Biochemist: What is the target, and where does the binder sit?

Structural biologist: It is a response regulator from the Patescibacteria group, possibly just one domain of it. The binder, a nanobody, sits against a surface made mostly of helices and loops. All the structures and binding outcomes here are computed, with no measurements behind them.

Biochemist: The target sequence is: MDKNVFLIEDDRFLREMLSQKLSEQKIKVDVAMDGKTALEMVKTIKPDLVLSDLLLPDVDGFDILAEIQKNPNFANVPVLVLSNLDRMEDIKRAKDLGAKDFMVKSNFTSNEIVAKVKEFLKI

The starting nanobody, numbered sequentially rather than by an antibody scheme, is: QVQLQESGGGLVQAGGSLRLSCVASGRSISNLLSVWFRQAPGKERKFVAAIFDNFALYAESVKGRFTISRDNAKNTVHLQMNSLKPEDTAVYYCHSRLLFRKDGYWGKGTQVTVSS

Predicted starting complex, target first:
Amino acid sequence: MDKNVFLIEDDRFLREMLSQKLSEQKIKVDVAMDGKTALEMVKTIKPDLVLSDLLLPDVDGFDILAEIQKNPNFANVPVLVLSNLDRMEDIKRAKDLGAKDFMVKSNFTSNEIVAKVKEFLKI
Amino acid sequence: QVQLQESGGGLVQAGGSLRLSCVASGRSISNLLSVWFRQAPGKERKFVAAIFDNFALYAESVKGRFTISRDNAKNTVHLQMNSLKPEDTAVYYCHSRLLFRKDGYWGKGTQVTVSS
């Protein structure tokens, strides 16, 4: 049975590229392209993994992590952060809010990001 | 300093083909996201195609007709445009940026005119 990733990313090219690469691995992708959409989708979606940026145009990405952390539908859903934020306090704050890993965008290729997702999906 | 120069535009009849080139200088494009945009008179600049590494993305209106490619040895990005329609008439701009940054470098554009 196919796994499902909830991708929160406002950059069109990165969003489309990651969605396609994940789909090539038989992973379904649900997308939110801004924080407001992400917060609405959190109310009803049941993904196997969340892949989230924190730098969004409209809301604080840490508020999205907090909403996910308190939602029982996400209790066993790994949350991976993919962000340009690289300060230790931001990384620590994301992990305190339940993120299982924090990937600084400039340190990873698209293939490495997909491999990380597959690792946490155990596939 | 990255500089981009487009070429290959011109006048072509509907159904015809053109090949656009964008030559970069000052930096290798091998690690950049390369994008083609187009702008018809009085309209907003619109996405046409992008390439990063071996991944290409196309606007729906050109999918199947246009192919973006990259020649790293010549530091050049190409846009092969087949089955051209009058609606493809526009100035075509080359854009290059780092994958995770939205700002970047723009060429000055090349005119493509498709006559019926």

What does S28N in CDR1 do to binding?

Structural biologist: Ser28 has no stable contact with the target, and predicted binding holds steady. Asn28 finds no partner either, so the starting design remains the running best.

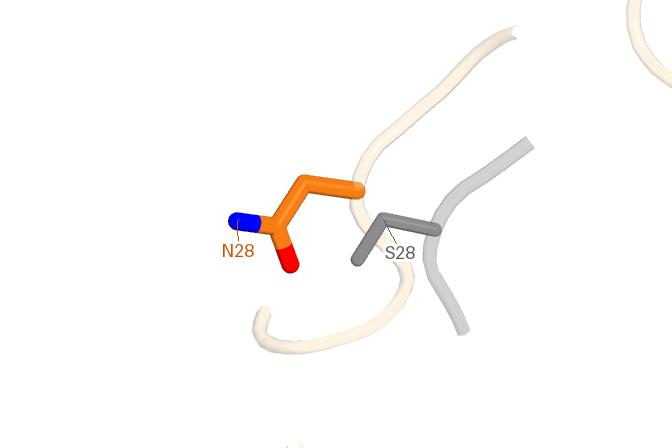
Binder replacement S28N, with the old side chain gray and the new one orange; target residues, blue in close-ups, are too distant to appear. Only one of the repeated predictions is pictured each time, with dashes for its possible hydrogen bonds; the text counts only contacts that most of the models share.

Biochemist: Does L33K with F55R hurt binding?

Structural biologist: Leu33 in CDR1 rests on target Phe13, and Phe55 in CDR2 covers target Phe13, Met17 and Gln20. Yes, the pair hurts predicted binding. The candidate cannot be placed reliably, but charges probably suit this greasy patch poorly.

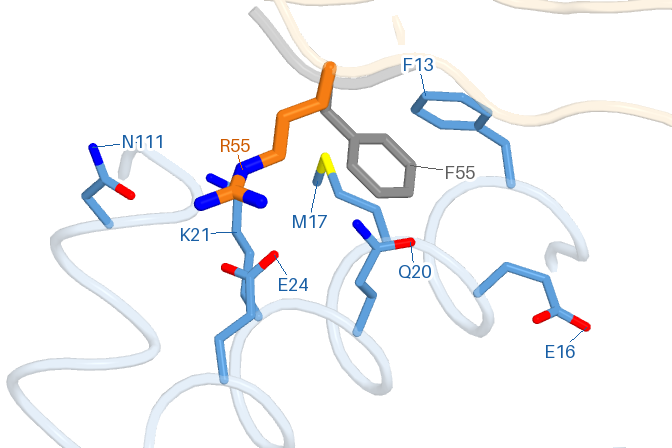
F55R laid onto the earlier pose, near target Phe13, Met17 and Gln20.

Biochemist: Is L57Y with K102V a neutral change?

Structural biologist: Leu57 in CDR2 touches target Phe13 and Glu16, while Lys102 in CDR3 forms a salt bridge with target Asp10 and leans on Asp11. No, it is predicted to be detrimental. No dependable pose emerges, so the added bulk and the lost charge are both suspects.

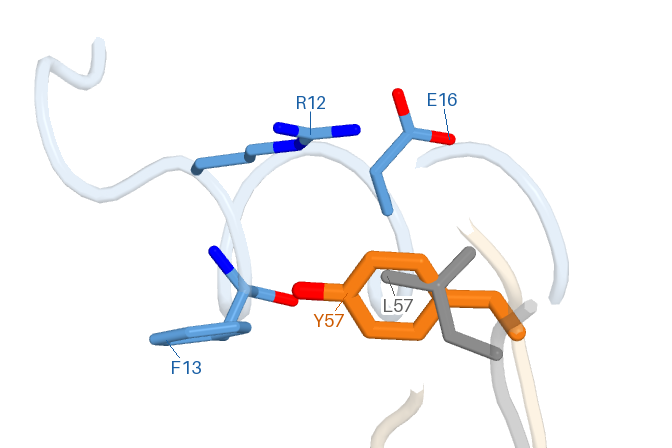
L57Y beside target Arg12, Phe13 and Glu16.

Biochemist: Does L33F alone make the binder stickier?

Structural biologist: This changes the leucine lying against target Phe13. No, the candidate is modelled as about equally sticky. Phe33 keeps that contact, suggesting that either hydrophobic side chain serves. The running best stays.

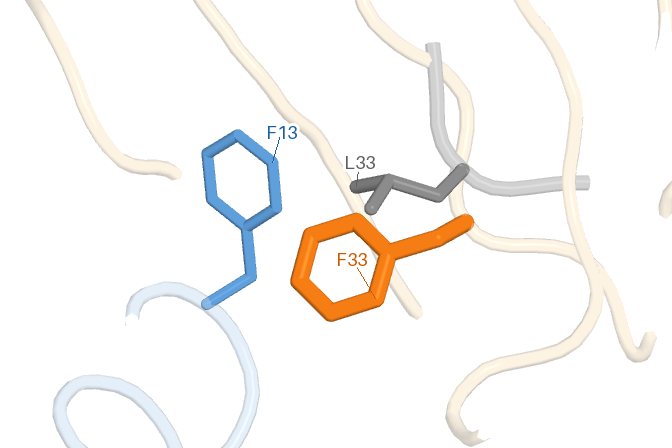
L33F beside target Phe13.

Biochemist: How does L33Y with F55S rank against the running best?

Structural biologist: Both original residues touch target Phe13, with Phe55 also reaching target Met17 and Gln20. The candidate ranks lower in predicted binding, and its placement is uncertain. Serine may give up too much nonpolar surface, or the tyrosine hydroxyl may be awkward to bury.

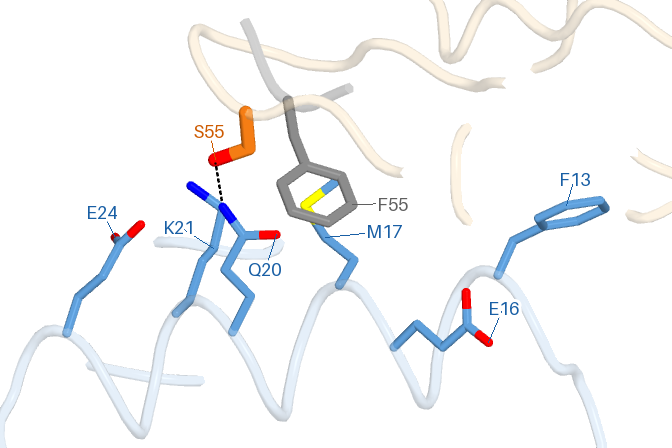
F55S with target Phe13, Met17 and Gln20.

Biochemist: What does D103L in CDR3 do?

Structural biologist: Asp103 has no consistent partner on the target, and nothing notable happens to computed binding. Leu103 has none either, which probably explains why losing the charge matters so little. It is not kept.

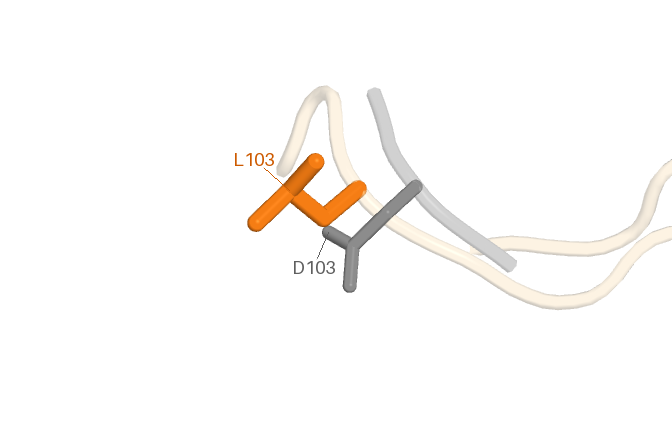
D103L, with no target residue near enough to draw.

Biochemist: Does F55W with F100R hurt?

Structural biologist: Phe55 lies over target Phe13, Met17 and Gln20, and Phe100 in CDR3 meets target Leu14 and Lys105. No, predicted binding is essentially unchanged, although the pose shifts. Trp55 contacts target Met17, Leu18, Lys21 and Val114 and hydrogen-bonds to Ser110. Arg100 forms salt bridges with target Glu9, Asp10 and Asp53, but sits near the target's positive Lys105. That repulsion and the cost of desolvating charges may cancel the gains. The starting design stays.

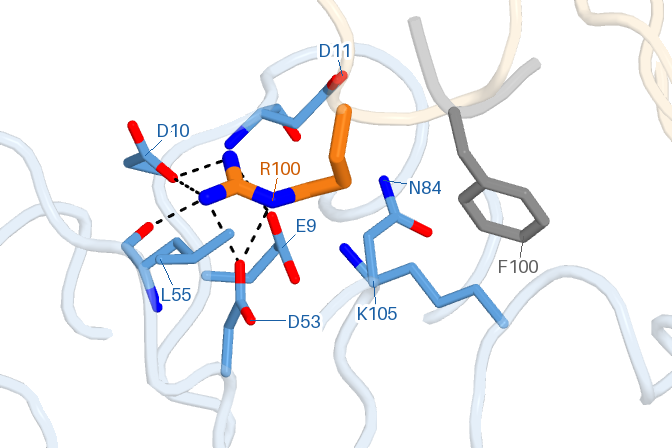
F100R among target Glu9, Asp10, Asp53 and Lys105.

Biochemist: Is L33F with L57Y neutral?

Structural biologist: Both leucines contact target Phe13, and Leu57 also meets target Glu16. No, the prediction is detrimental, with no trustworthy pose. Since L33F alone is neutral, suspicion falls on Tyr57, perhaps too bulky for this spot.

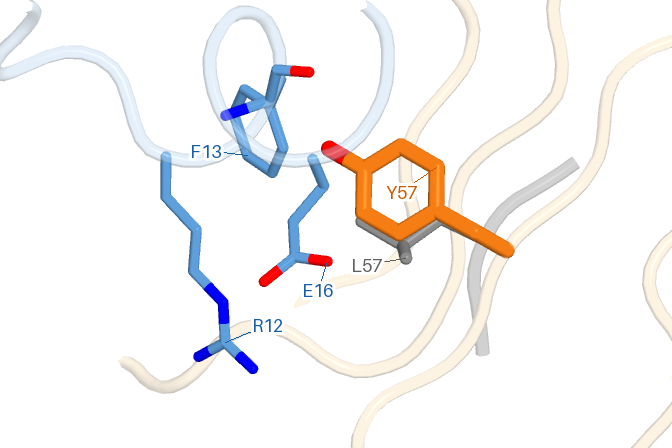
L57Y near target Arg12, Phe13 and Glu16.

Biochemist: Does F55Y with A56T make it stickier?

Structural biologist: Phe55 contacts target Phe13, Met17 and Gln20, while its neighbor Ala56 has no lasting contact. Yes, it is predicted to be stickier, and this becomes the running best. Tyr55 lies along target Met17, Gln20, Lys21 and Glu24, hydrogen-bonding to Glu24, while Thr56 only grazes target Gln20. Binder Leu99 also gains target Leu14, and binder Phe100 gains target Ile113. The hydrogen bond plausibly helps, though neither replacement appears alone.

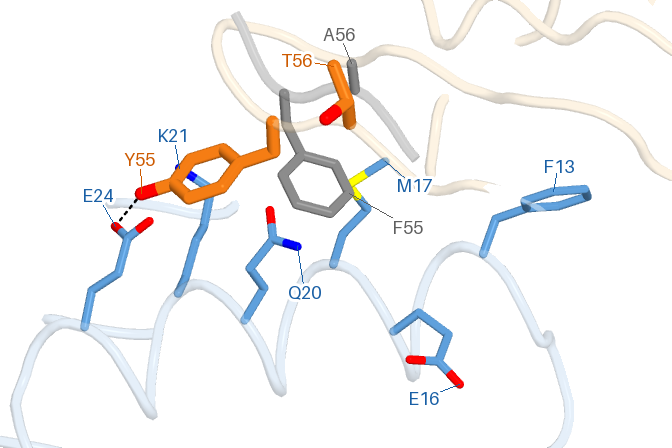
F55Y and A56T with target Met17, Gln20, Lys21 and Glu24.

Biochemist: Where does L33F with A50V rank against that running best?

Structural biologist: Leu33 and CDR2's Ala50 both press against target Phe13. Predicted binding falls below the reference. Without a reliable pose I can only infer crowding around that ring, from valine or from both enlargements together.

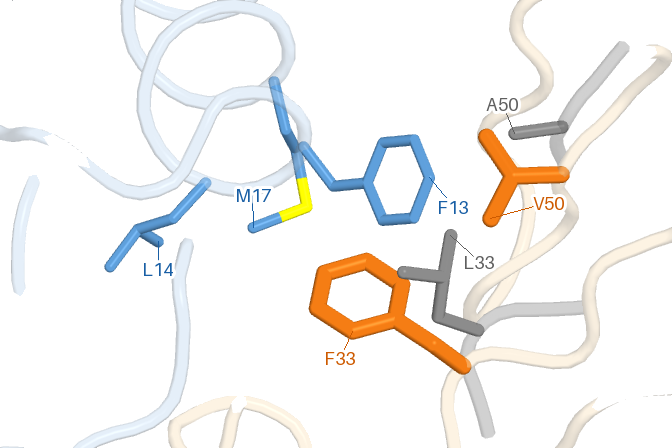
L33F and A50V near target Phe13, Leu14 and Met17.

Biochemist: What does Y55Q with K102N do?

Structural biologist: Tyr55 supplies the hydrogen bond to target Glu24, and Lys102 the salt bridge to target Asp10. Modelled binding holds steady. Gln55 touches target Met17 and Lys21 and hydrogen-bonds to Gln20 and the Met17 backbone. Asn102 loses touch with the target, while binder Leu57 gains target Met17. The new contacts may offset the losses, but neither replacement carries forward.

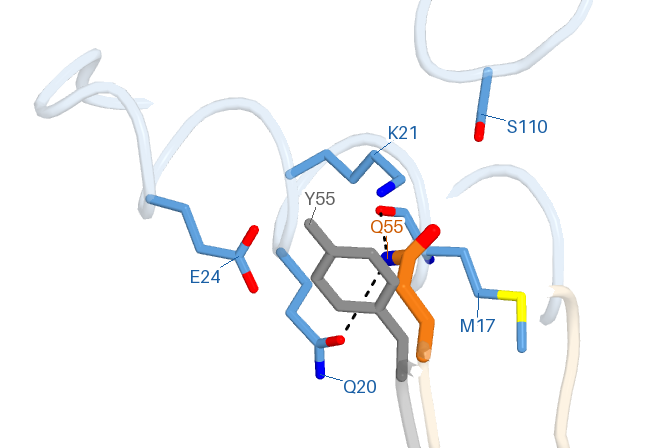
Y55Q with target Met17, Gln20, Lys21 and Glu24.

Biochemist: Does F100L hurt binding?

Structural biologist: Phe100 now touches target Leu14, Lys105 and Ile113, with a backbone hydrogen bond to Asn84. No, it helps predicted binding and joins the running best. Leu100 loses that bond but keeps the packing and adds target Thr109, while binder Leu99 picks up target Phe13. A smaller, branched side chain seems to fit this largely nonpolar spot better.

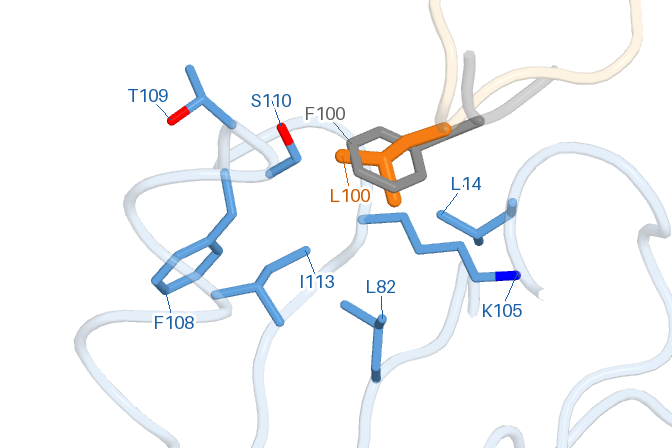
F100L among target Leu14, Lys105, Thr109 and Ile113.

Biochemist: Is D53Q with L99Y neutral?

Structural biologist: The binder's Asp53, in CDR2, forms a salt bridge with target Lys21, and Leu99 in CDR3 nestles against target Phe13, Leu14 and Met17. No, it is predicted to be severely detrimental, and the pose is unresolved. Losing the charge pair, forcing a large ring into the leucine's space, or both could be responsible.

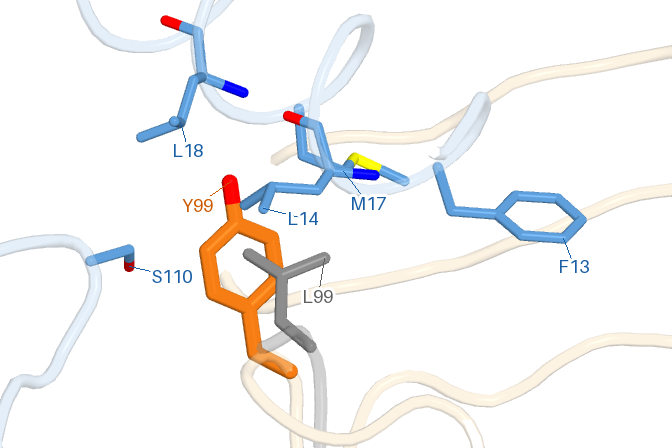
L99Y laid onto the earlier pose, near target Phe13, Leu14 and Met17.

Biochemist: Does A50G with L100Y make it stickier?

Structural biologist: Ala50 touches target Phe13, and Leu100 sits among target Leu14, Lys105, Thr109 and Ile113. No, it is modelled as far less sticky. Gly50 hardly reaches target Phe13, and binder Val35 and Phe37 lose that ring, although binder Phe52 gains it. Tyr100 contacts target Lys105 and Ser106, with a backbone hydrogen bond to Asn84, but leaves Leu14 and Ile113. Poorer hydrophobic packing at either position could explain the drop.

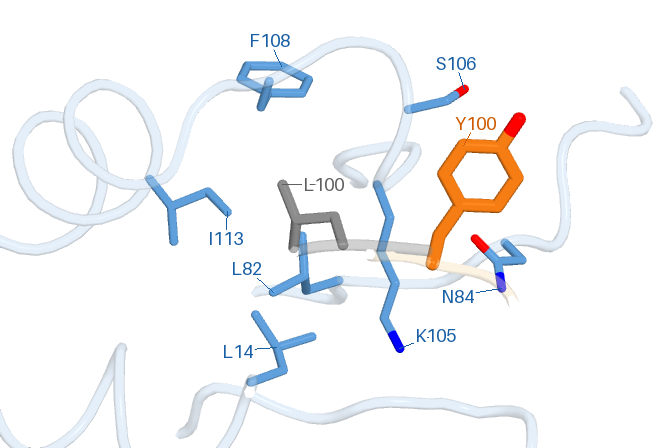
L100Y with target Leu14, Asn84, Lys105 and Ser106.

Biochemist: How does Y55W with L99N rank?

Structural biologist: Tyr55 runs along the target helix from Met17 to Glu24, and Leu99 covers target Phe13, Leu14 and Met17. Predicted binding is far below the running best. In a shifted pose, Trp55 keeps target Met17 and Lys21 but loses Glu24, and Asn99 makes only a backbone hydrogen bond to target Asn84. Binder Leu100 also slips off target Thr109 and Ile113. Trp55 is tolerated alongside F100R, so losing the hydrophobic Leu99 is the likelier cause, though it is not isolated.

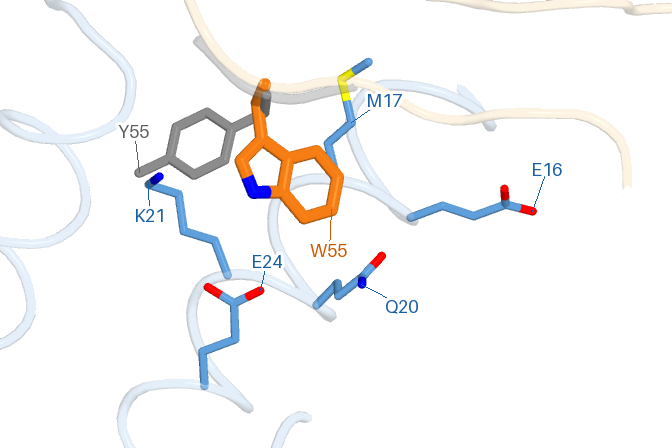
Y55W with the old binder laid onto the new pose, near target Met17, Lys21 and Glu24.

Biochemist: What does S28N with N54G do?

Structural biologist: Neither Ser28 nor CDR2's Asn54 holds a contact with the target. The pair strengthens predicted binding, and both carry forward. The new residues make no stable contact either, and binder Leu57 loses target Phe13, so contacts do not explain the gain. S28N alone is neutral in the starting design, which hints that glycine eases the CDR2 turn, but that is conjecture.

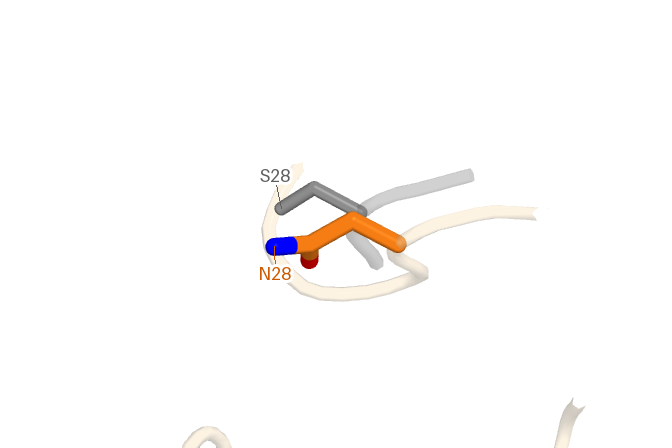
S28N, with no target residue within drawing distance.

Biochemist: Which design is best overall?

Structural biologist: The one carrying S28N, N54G, F55Y, A56T and F100L. Its predicted binding is far better than the start's, with moderate confidence in the interface. Its sequence is: QVQLQESGGGLVQAGGSLRLSCVASGRNISNLLSVWFRQAPGKERKFVAAIFDGYTLYAESVKGRFTISRDNAKNTVHLQMNSLKPEDTAVYYCHSRLLLRKDGYWGKGTQVTVSS

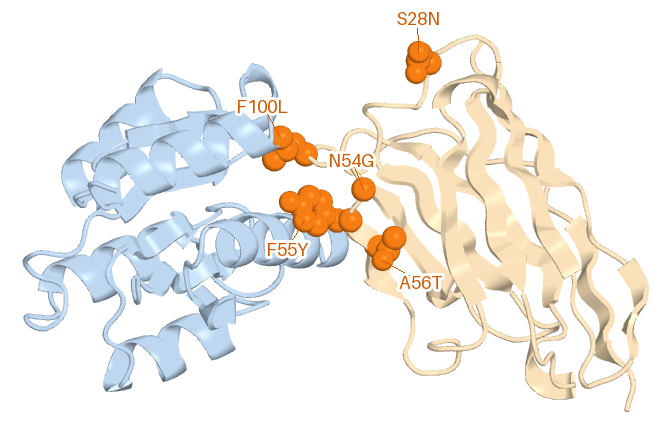
The whole final complex, with the target pale blue, the binder pale orange and side chains that differ from the start as orange spheres.

Biochemist: So what does this target want from a binder?

Structural biologist: The predictions favor a snug hydrophobic center. Binder Leu33, Val35, Phe37, Phe47 and Ala50 surround target Phe13, and the leucines at 99 and 100 cover target Leu14 and nearby nonpolar surface. Around that center they favor polar partners: binder Tyr55 for target Glu24, binder Asp53 for target Lys21, and binder Arg97 and Lys102 for target Asp11 and Asp10, respectively. There is some latitude, since Phe33, Gln55 with Asn102, and Trp55 with Arg100 are all tolerated.

The predictions disfavor tyrosine at 57, resizing Ala50, replacing Leu99 with tyrosine or asparagine, and tyrosine at 100, as well as Lys33 with Arg55 or Tyr33 with Ser55. All those warnings come from paired replacements, so the blame on any single residue remains an inference.